Scientist: The target is an RNase III domain-containing protein from Mucorales.

Target sequence: MRAFTQTIGVARRSFHCGRTLQDKKAASPSFNAEAVSQQLGVSFKTPNILQRALTHKSYEHGSVPSNERLAYLGARVLQLSACESGLTSSSLQDHVQEHTNLDRLAKKFDGLNLADGMQYHVPGPNMPPKIKATAVNAVVGAVYHDQGYAAAQEFVKKHVL

Starting minibinder: SKAVELIMRYLEEDMDPDDALAEIREQGIDKKDVIAILEVLLGDDGAPPDERRASIKLRAALQ

Co-folded model of the target and the binder:
Amino acid sequence: MRAFTQTIGVARRSFHCGRTLQDKKAASPSFNAEAVSQQLGVSFKTPNILQRALTHKSYEHGSVPSNERLAYLGARVLQLSACESGLTSSSLQDHVQEHTNLDRLAKKFDGLNLADGMQYHVPGPNMPPKIKATAVNAVVGAVYHDQGYAAAQEFVKKHVL
Amino acid sequence: SKAVELIMRYLEEDMDPDDALAEIREQGIDKKDVIAILEVLLGDDGAPPDERRASIKLRAALQ
């Protein structure tokens, strides 16, 4: 997307000013992509993809890129990976549901210690399980986007399934 | 599995169902595995309409 085409033919637009810097929270010292990356055991090549995977649509009133598309990709990778171990089961549907349901993914979120990297805004003191599950799916999607299916499959076998 | 890898490419690359079917035959992929996986995807109420349509088309081509 070249909407920002700083291509200089439109260089006078306000999106070139410091407003972008002031609107960004990710520059805060508390977000450490390297630490989260090491926690996950993944070195991402795509700029900011891990930060995006950990950004829920509620953050900053939806003004920053969020994890919805990454979560969709990750859910497919996760479901397909669960299918591989479940093809011999009496019910593939039940096998996949048991390994990919929302409550399970929320527990995996906690075990991965991702909370300090999350960017979200909802009422209440606790992160909703749906936000946790979406973030796990989005991290899987980030691995898939950055490194392909084989790497993502290995990641989910190790950390999620 | 070859079935899982095929389905992932089918959805990601927007493959023509006939091309996916040809690959299934060429690689000796078990049609029952492909159909079972497609049923899992079709059971997801959150699936986008385009994914549902693509899954239905490939399932139909396998029957």

All structures and outcomes here are computed predictions about the interface, not measurements.

What does M to H at binder position 8 do? The methionine, in helix 1, rests against target L80, Y144 and Y149.

Colleague: Predicted binding is much stronger, and this becomes the parent sequence. Histidine keeps both tyrosine contacts, while binder L41 picks up target L80. A compact polar ring may suit these tyrosines better than a flexible, greasy chain.

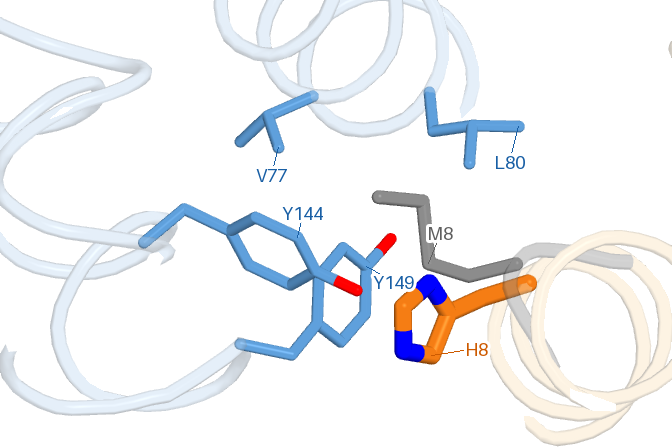
M to H at position 8 beside target L80, Y144 and Y149, with the old side chain gray, the new orange and target residues blue. Here and below, any dashes link polar atoms that lie close in one sampled model; only those that persist from model to model count as bonds in the text.

Scientist: And G to S at position 43, in helix 3? The glycine has no lasting contact.

Colleague: The rank is about level, so the parent sequence stays. Serine only grazes target Q93, probably too lightly to matter.

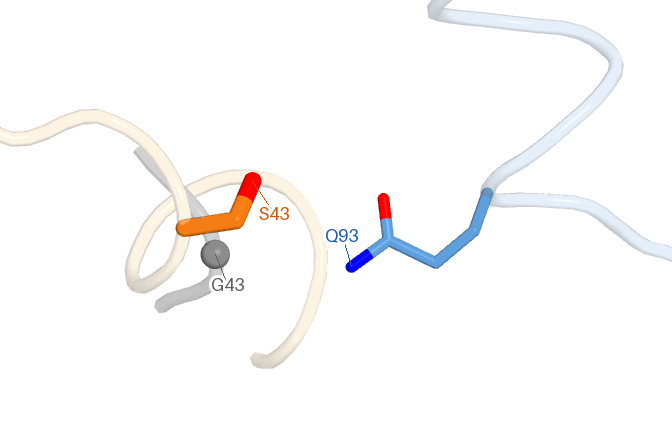
G to S at position 43, near target Q93.

Scientist: Take H to K at position 8, L to M at 41, P to F at 48 and E to P at 51. The first two originals touch target Y144, Y149 and L80. The others meet target Y72, with binder E51 also salt-bridging target R76.

Colleague: That ranks far lower. No reliable placement emerges, so contacts cannot explain it. Proline might disrupt helix 4, but that edit isn't isolated.

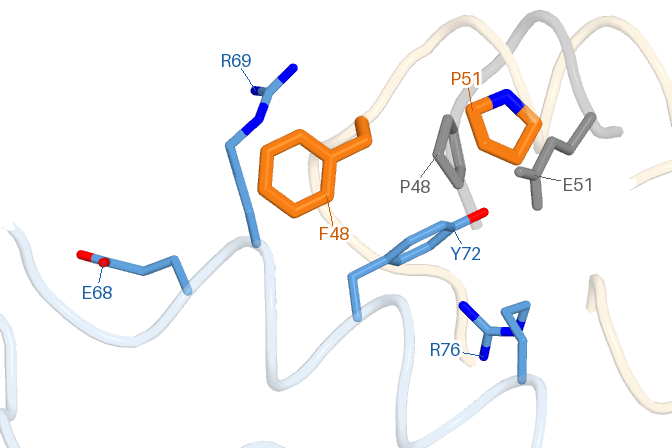
E to P at position 51 and P to F at 48, with target Y72 and R76.

Scientist: What about S to V at position 1 and V to W at 40? The serine has a backbone hydrogen bond to target E84; the valine nestles among target C83, L92, Q93 and V96.

Colleague: Predicted binding is much weaker. Binder V1 touches target E84 and tryptophan adds target Q79, but the binder shifts, its L41 leaving target L80 and its E51 leaving target Y72. Tryptophan may be too bulky here.

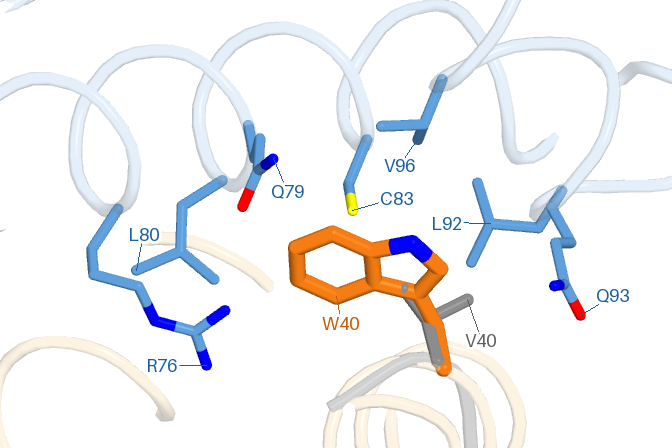
V to W at position 40 among target Q79, C83, L92 and V96, with the old binder overlaid on the new pose.

Scientist: Consider D to F at position 33 and A to I at 47. The aspartate lies against target L87; the alanine brushes target Y72.

Colleague: Predicted binding hardly changes, and neither is kept. Phenylalanine adds target L92, while isoleucine finds no stable partner. The binder moves and its I37 loses target L87, so gains and losses may cancel.

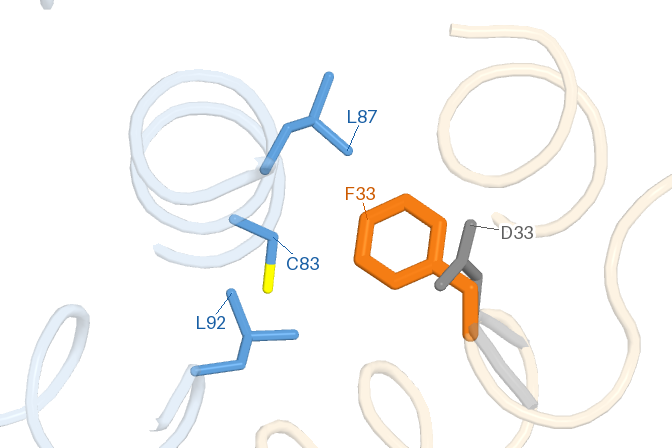
D to F at position 33 near target L87 and L92, with the old binder overlaid on the new pose.

Scientist: How about V to N at position 4 and P to L at 48? The valine contacts target L80, C83 and E84, the loop proline target Y72.

Colleague: The variant ranks lower, although asparagine hydrogen-bonds to target Y149, Q153 and the L80 backbone, and leucine adds a backbone bond to target Y72. Those bonds may not repay the cost of stripping water from asparagine.

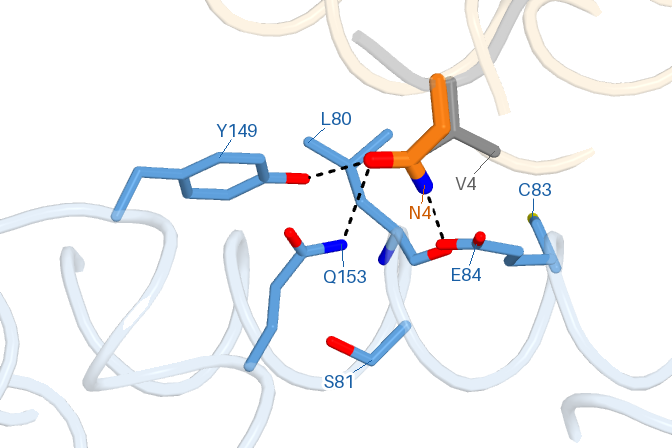
V to N at position 4, with target L80, Y149 and Q153.

Scientist: Now I to L at position 37, D to N at 44, A to M at 47 and E to W at 51. On the target, isoleucine touches C83 and L87, aspartate Q79, alanine faintly Y72, and glutamate Y72 and R76.

Colleague: It ranks much lower. The binder repositions, leucine misses target L87, and tryptophan trades glutamate's polar bonds for packing on target R76 and L80. These losses plausibly outweigh asparagine's new hydrogen bonds to target Q79 and T100.

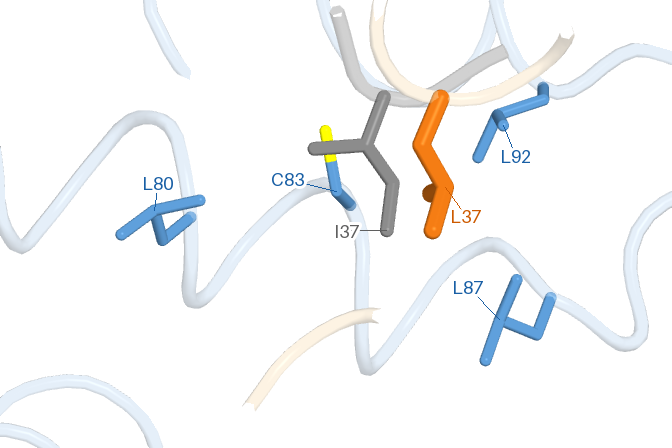
I to L at position 37, near target C83 and L87.

Scientist: What of H to L at position 8 and E to I at 12? Histidine sits against target Y144 and Y149, and glutamate hydrogen-bonds to that Y144.

Colleague: Predicted binding is weaker. Leucine touches the same residues as the original methionine, and isoleucine meets target L73 and Y144 without the hydrogen bond. This again suggests the tyrosines prefer some polarity nearby.

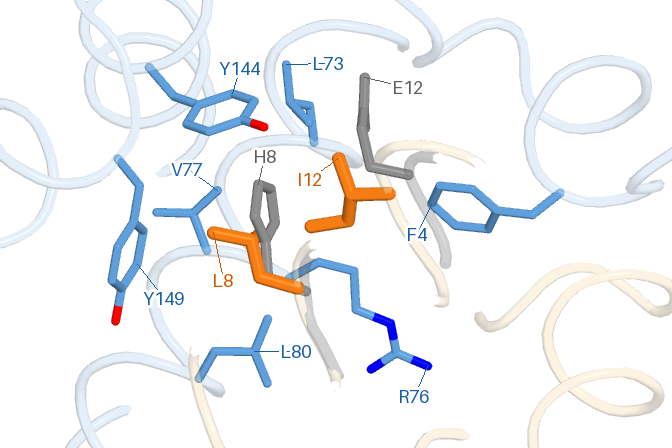
E to I at position 12 and H to L at 8 near target L73, Y144 and Y149, with the old binder overlaid on the new pose.

Scientist: And E to D at position 12 with L to Q at 41? Their current partners are target Y144 and L80, respectively.

Colleague: The pair ranks lower. Aspartate keeps the hydrogen bond and adds a salt bridge to target R76, but glutamine merely skims target Y72 and Q79. Losing leucine's hydrophobic packing may be the cost.

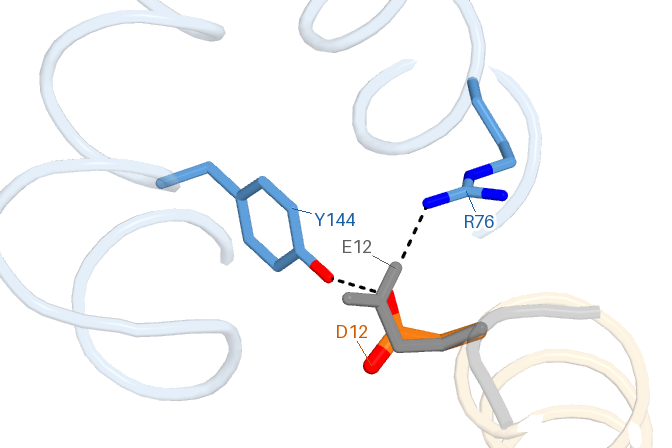
E to D at position 12, with target R76 and Y144.

Scientist: What does E to Y at position 51 do alone? The glutamate hydrogen-bonds to target Y72 and pairs with target R76.

Colleague: It makes predicted binding weaker. Tyrosine leans on target R76 but makes neither bond, and binder P48 loses target Y72. An acid seems better matched to this hydroxyl and positive charge.

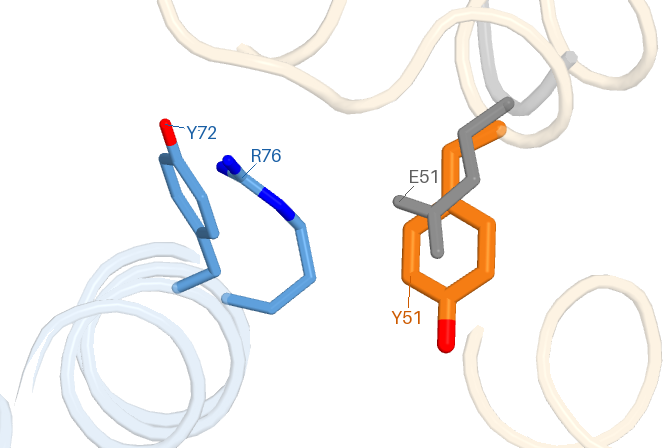
E to Y at position 51, beside target Y72 and R76.

Scientist: Take L to A at position 11, E to D at 12, G to N at 46 and A to P at 47. Leucine grazes target R76, glutamate bonds to target Y144, and the others brush target Y72.

Colleague: Predicted binding is far weaker. Alanine loses its predecessor's light touch, aspartate retains the bond, and the loop contacts stay faint. That explains little; loop strain is one possibility.

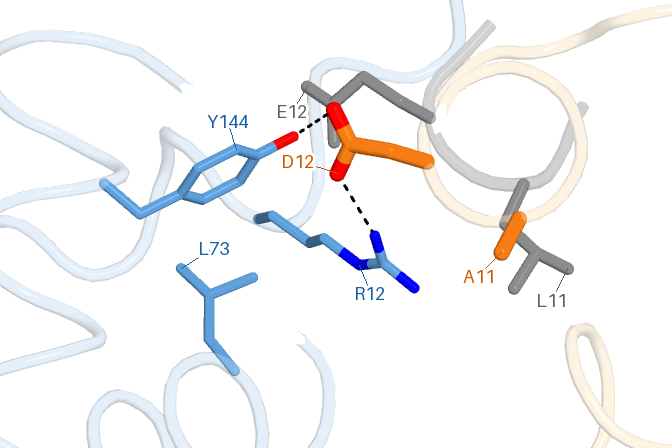
E to D at position 12 and L to A at 11 near target L73 and Y144, with the old binder overlaid on the new pose.

Scientist: How about D to G at position 14, D to E at 16, G to S at 43 and G to E at 46? Only binder G46 has a contact, a faint one with target Y72.

Colleague: This ranks higher and becomes the parent sequence. Binder E46 forms a salt bridge with target K130, S43 grazes the target, and positions 14 and 16 remain unengaged. The charge pair is a plausible contributor, though no variant isolates it.

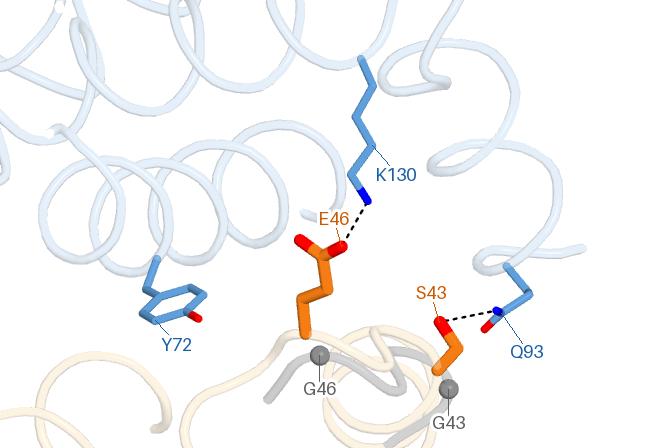
G to E at position 46 and G to S at 43, with target Y72, Q93 and K130.

Scientist: Consider E to F at position 5, H to Y at 8, D to L at 33 and S to Y at 43. Glutamate has no steady partner; the others touch target Y149, L87 and, lightly, Q93.

Colleague: The rank is essentially unchanged, so the parent sequence stands. Phenylalanine reaches target Y149, and positions 33 and 43 keep their partners. Binder Y8 hydrogen-bonds to target Y144 as binder E12 lets go, perhaps an even trade.

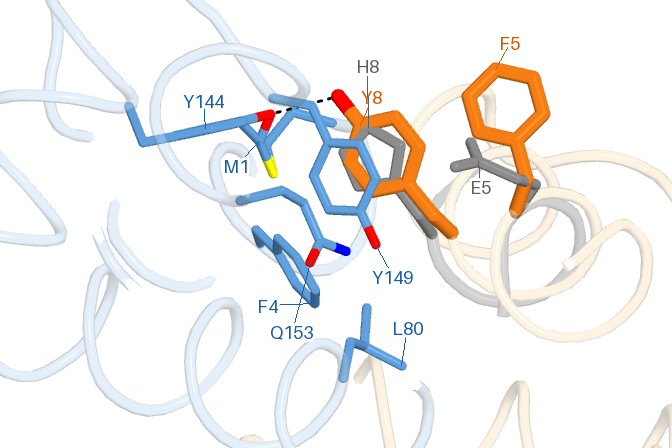
H to Y at position 8 and E to F at 5, with target L80, Y144 and Y149.

Scientist: And A to L at position 47 with P to E at 48? Alanine now lacks a stable contact, and proline rests on target Y72.

Colleague: Predicted binding is stronger, and both edits carry forward. Glutamate stays against target Y72, adds a backbone hydrogen bond to it and salt-bridges target R69; leucine brushes target Y72 and R76. Together these may outweigh binder E51 losing its salt bridge and binder L41 leaving target L80.

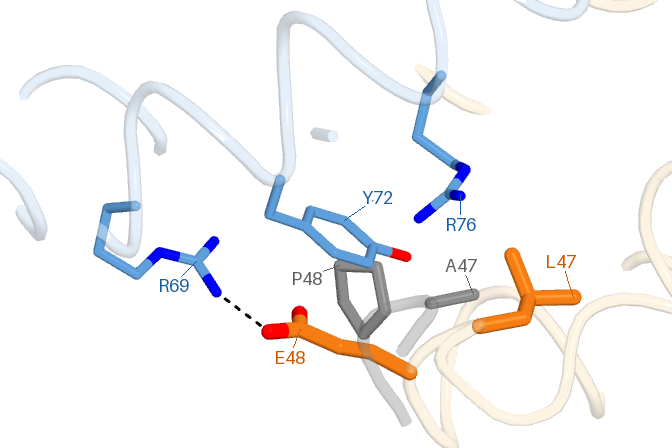
P to E at position 48 and A to L at 47, with target R69, Y72 and R76.

Scientist: What about E to F at position 12, E to D at 48, D to K at 50 and S to A at 55? Binder E12 contacts target M1, R2 and Y144, binder E48 holds target R69 and Y72, and the others have no regular partner.

Colleague: Predicted binding is similar, and none is kept. Phenylalanine lies against target R76 instead, while aspartate reproduces glutamate's contacts, suggesting either acid serves at 48.

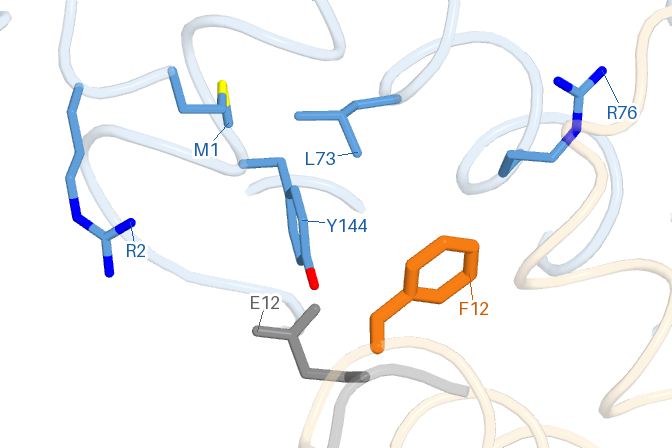
E to F at position 12, with target M1, R2, R76 and Y144.

Scientist: And E to L at position 13 with D to S at 33? Only the aspartate has a steady partner, target L87.

Colleague: It ranks about the same, leaving the parent sequence in place. Leucine skims target M1 and serine target L87, so both positions appear tolerant.

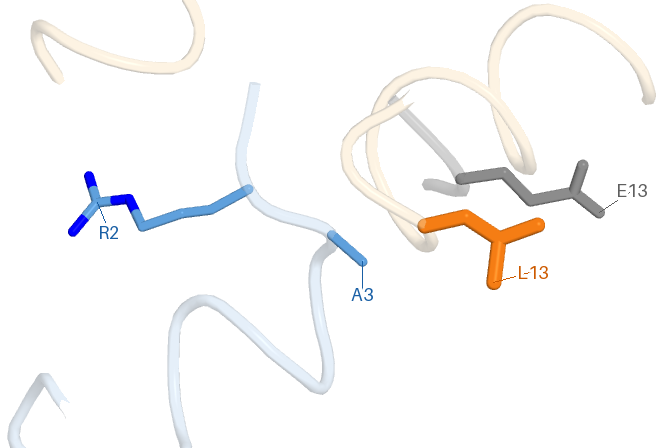
E to L at position 13, near target R2 and A3.

Scientist: Which design ranks highest overall?

Colleague: The one carrying binder H8, G14, E16, S43, E46, L47 and E48, with far stronger predicted binding than the start: SKAVELIHRYLEEGMEPDDALAEIREQGIDKKDVIAILEVLLSDDELEPDERRASIKLRAALQ

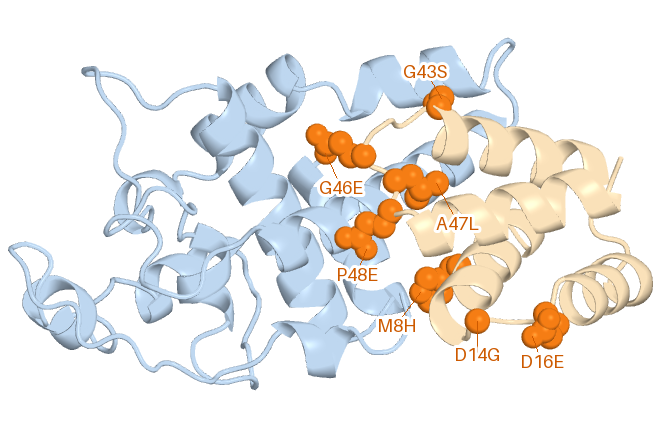
The final complex, with the target pale blue, the binder pale orange and side chains changed from the start as orange spheres.

Scientist: So what does this target want?

Colleague: The predictions favor modestly sized hydrophobic residues at binder positions 4, 37, 40 and 41, against the target surface from Q79 to V96. They favor a polar ring at 8 beside target Y144 and Y149, histidine being the clearest single gain. Acids are favored at 51 by target Y72, at 48 by target R69 and possibly at 46, although its salt bridge is absent from the final model.

They argue against replacing binder E51 and, less certainly because those edits come in groups, against bulk at 40, polar amides at 4 or 41, and purely greasy residues at both 8 and 12. Extra contacts alone do not ensure stronger predicted binding, especially when they displace existing ones.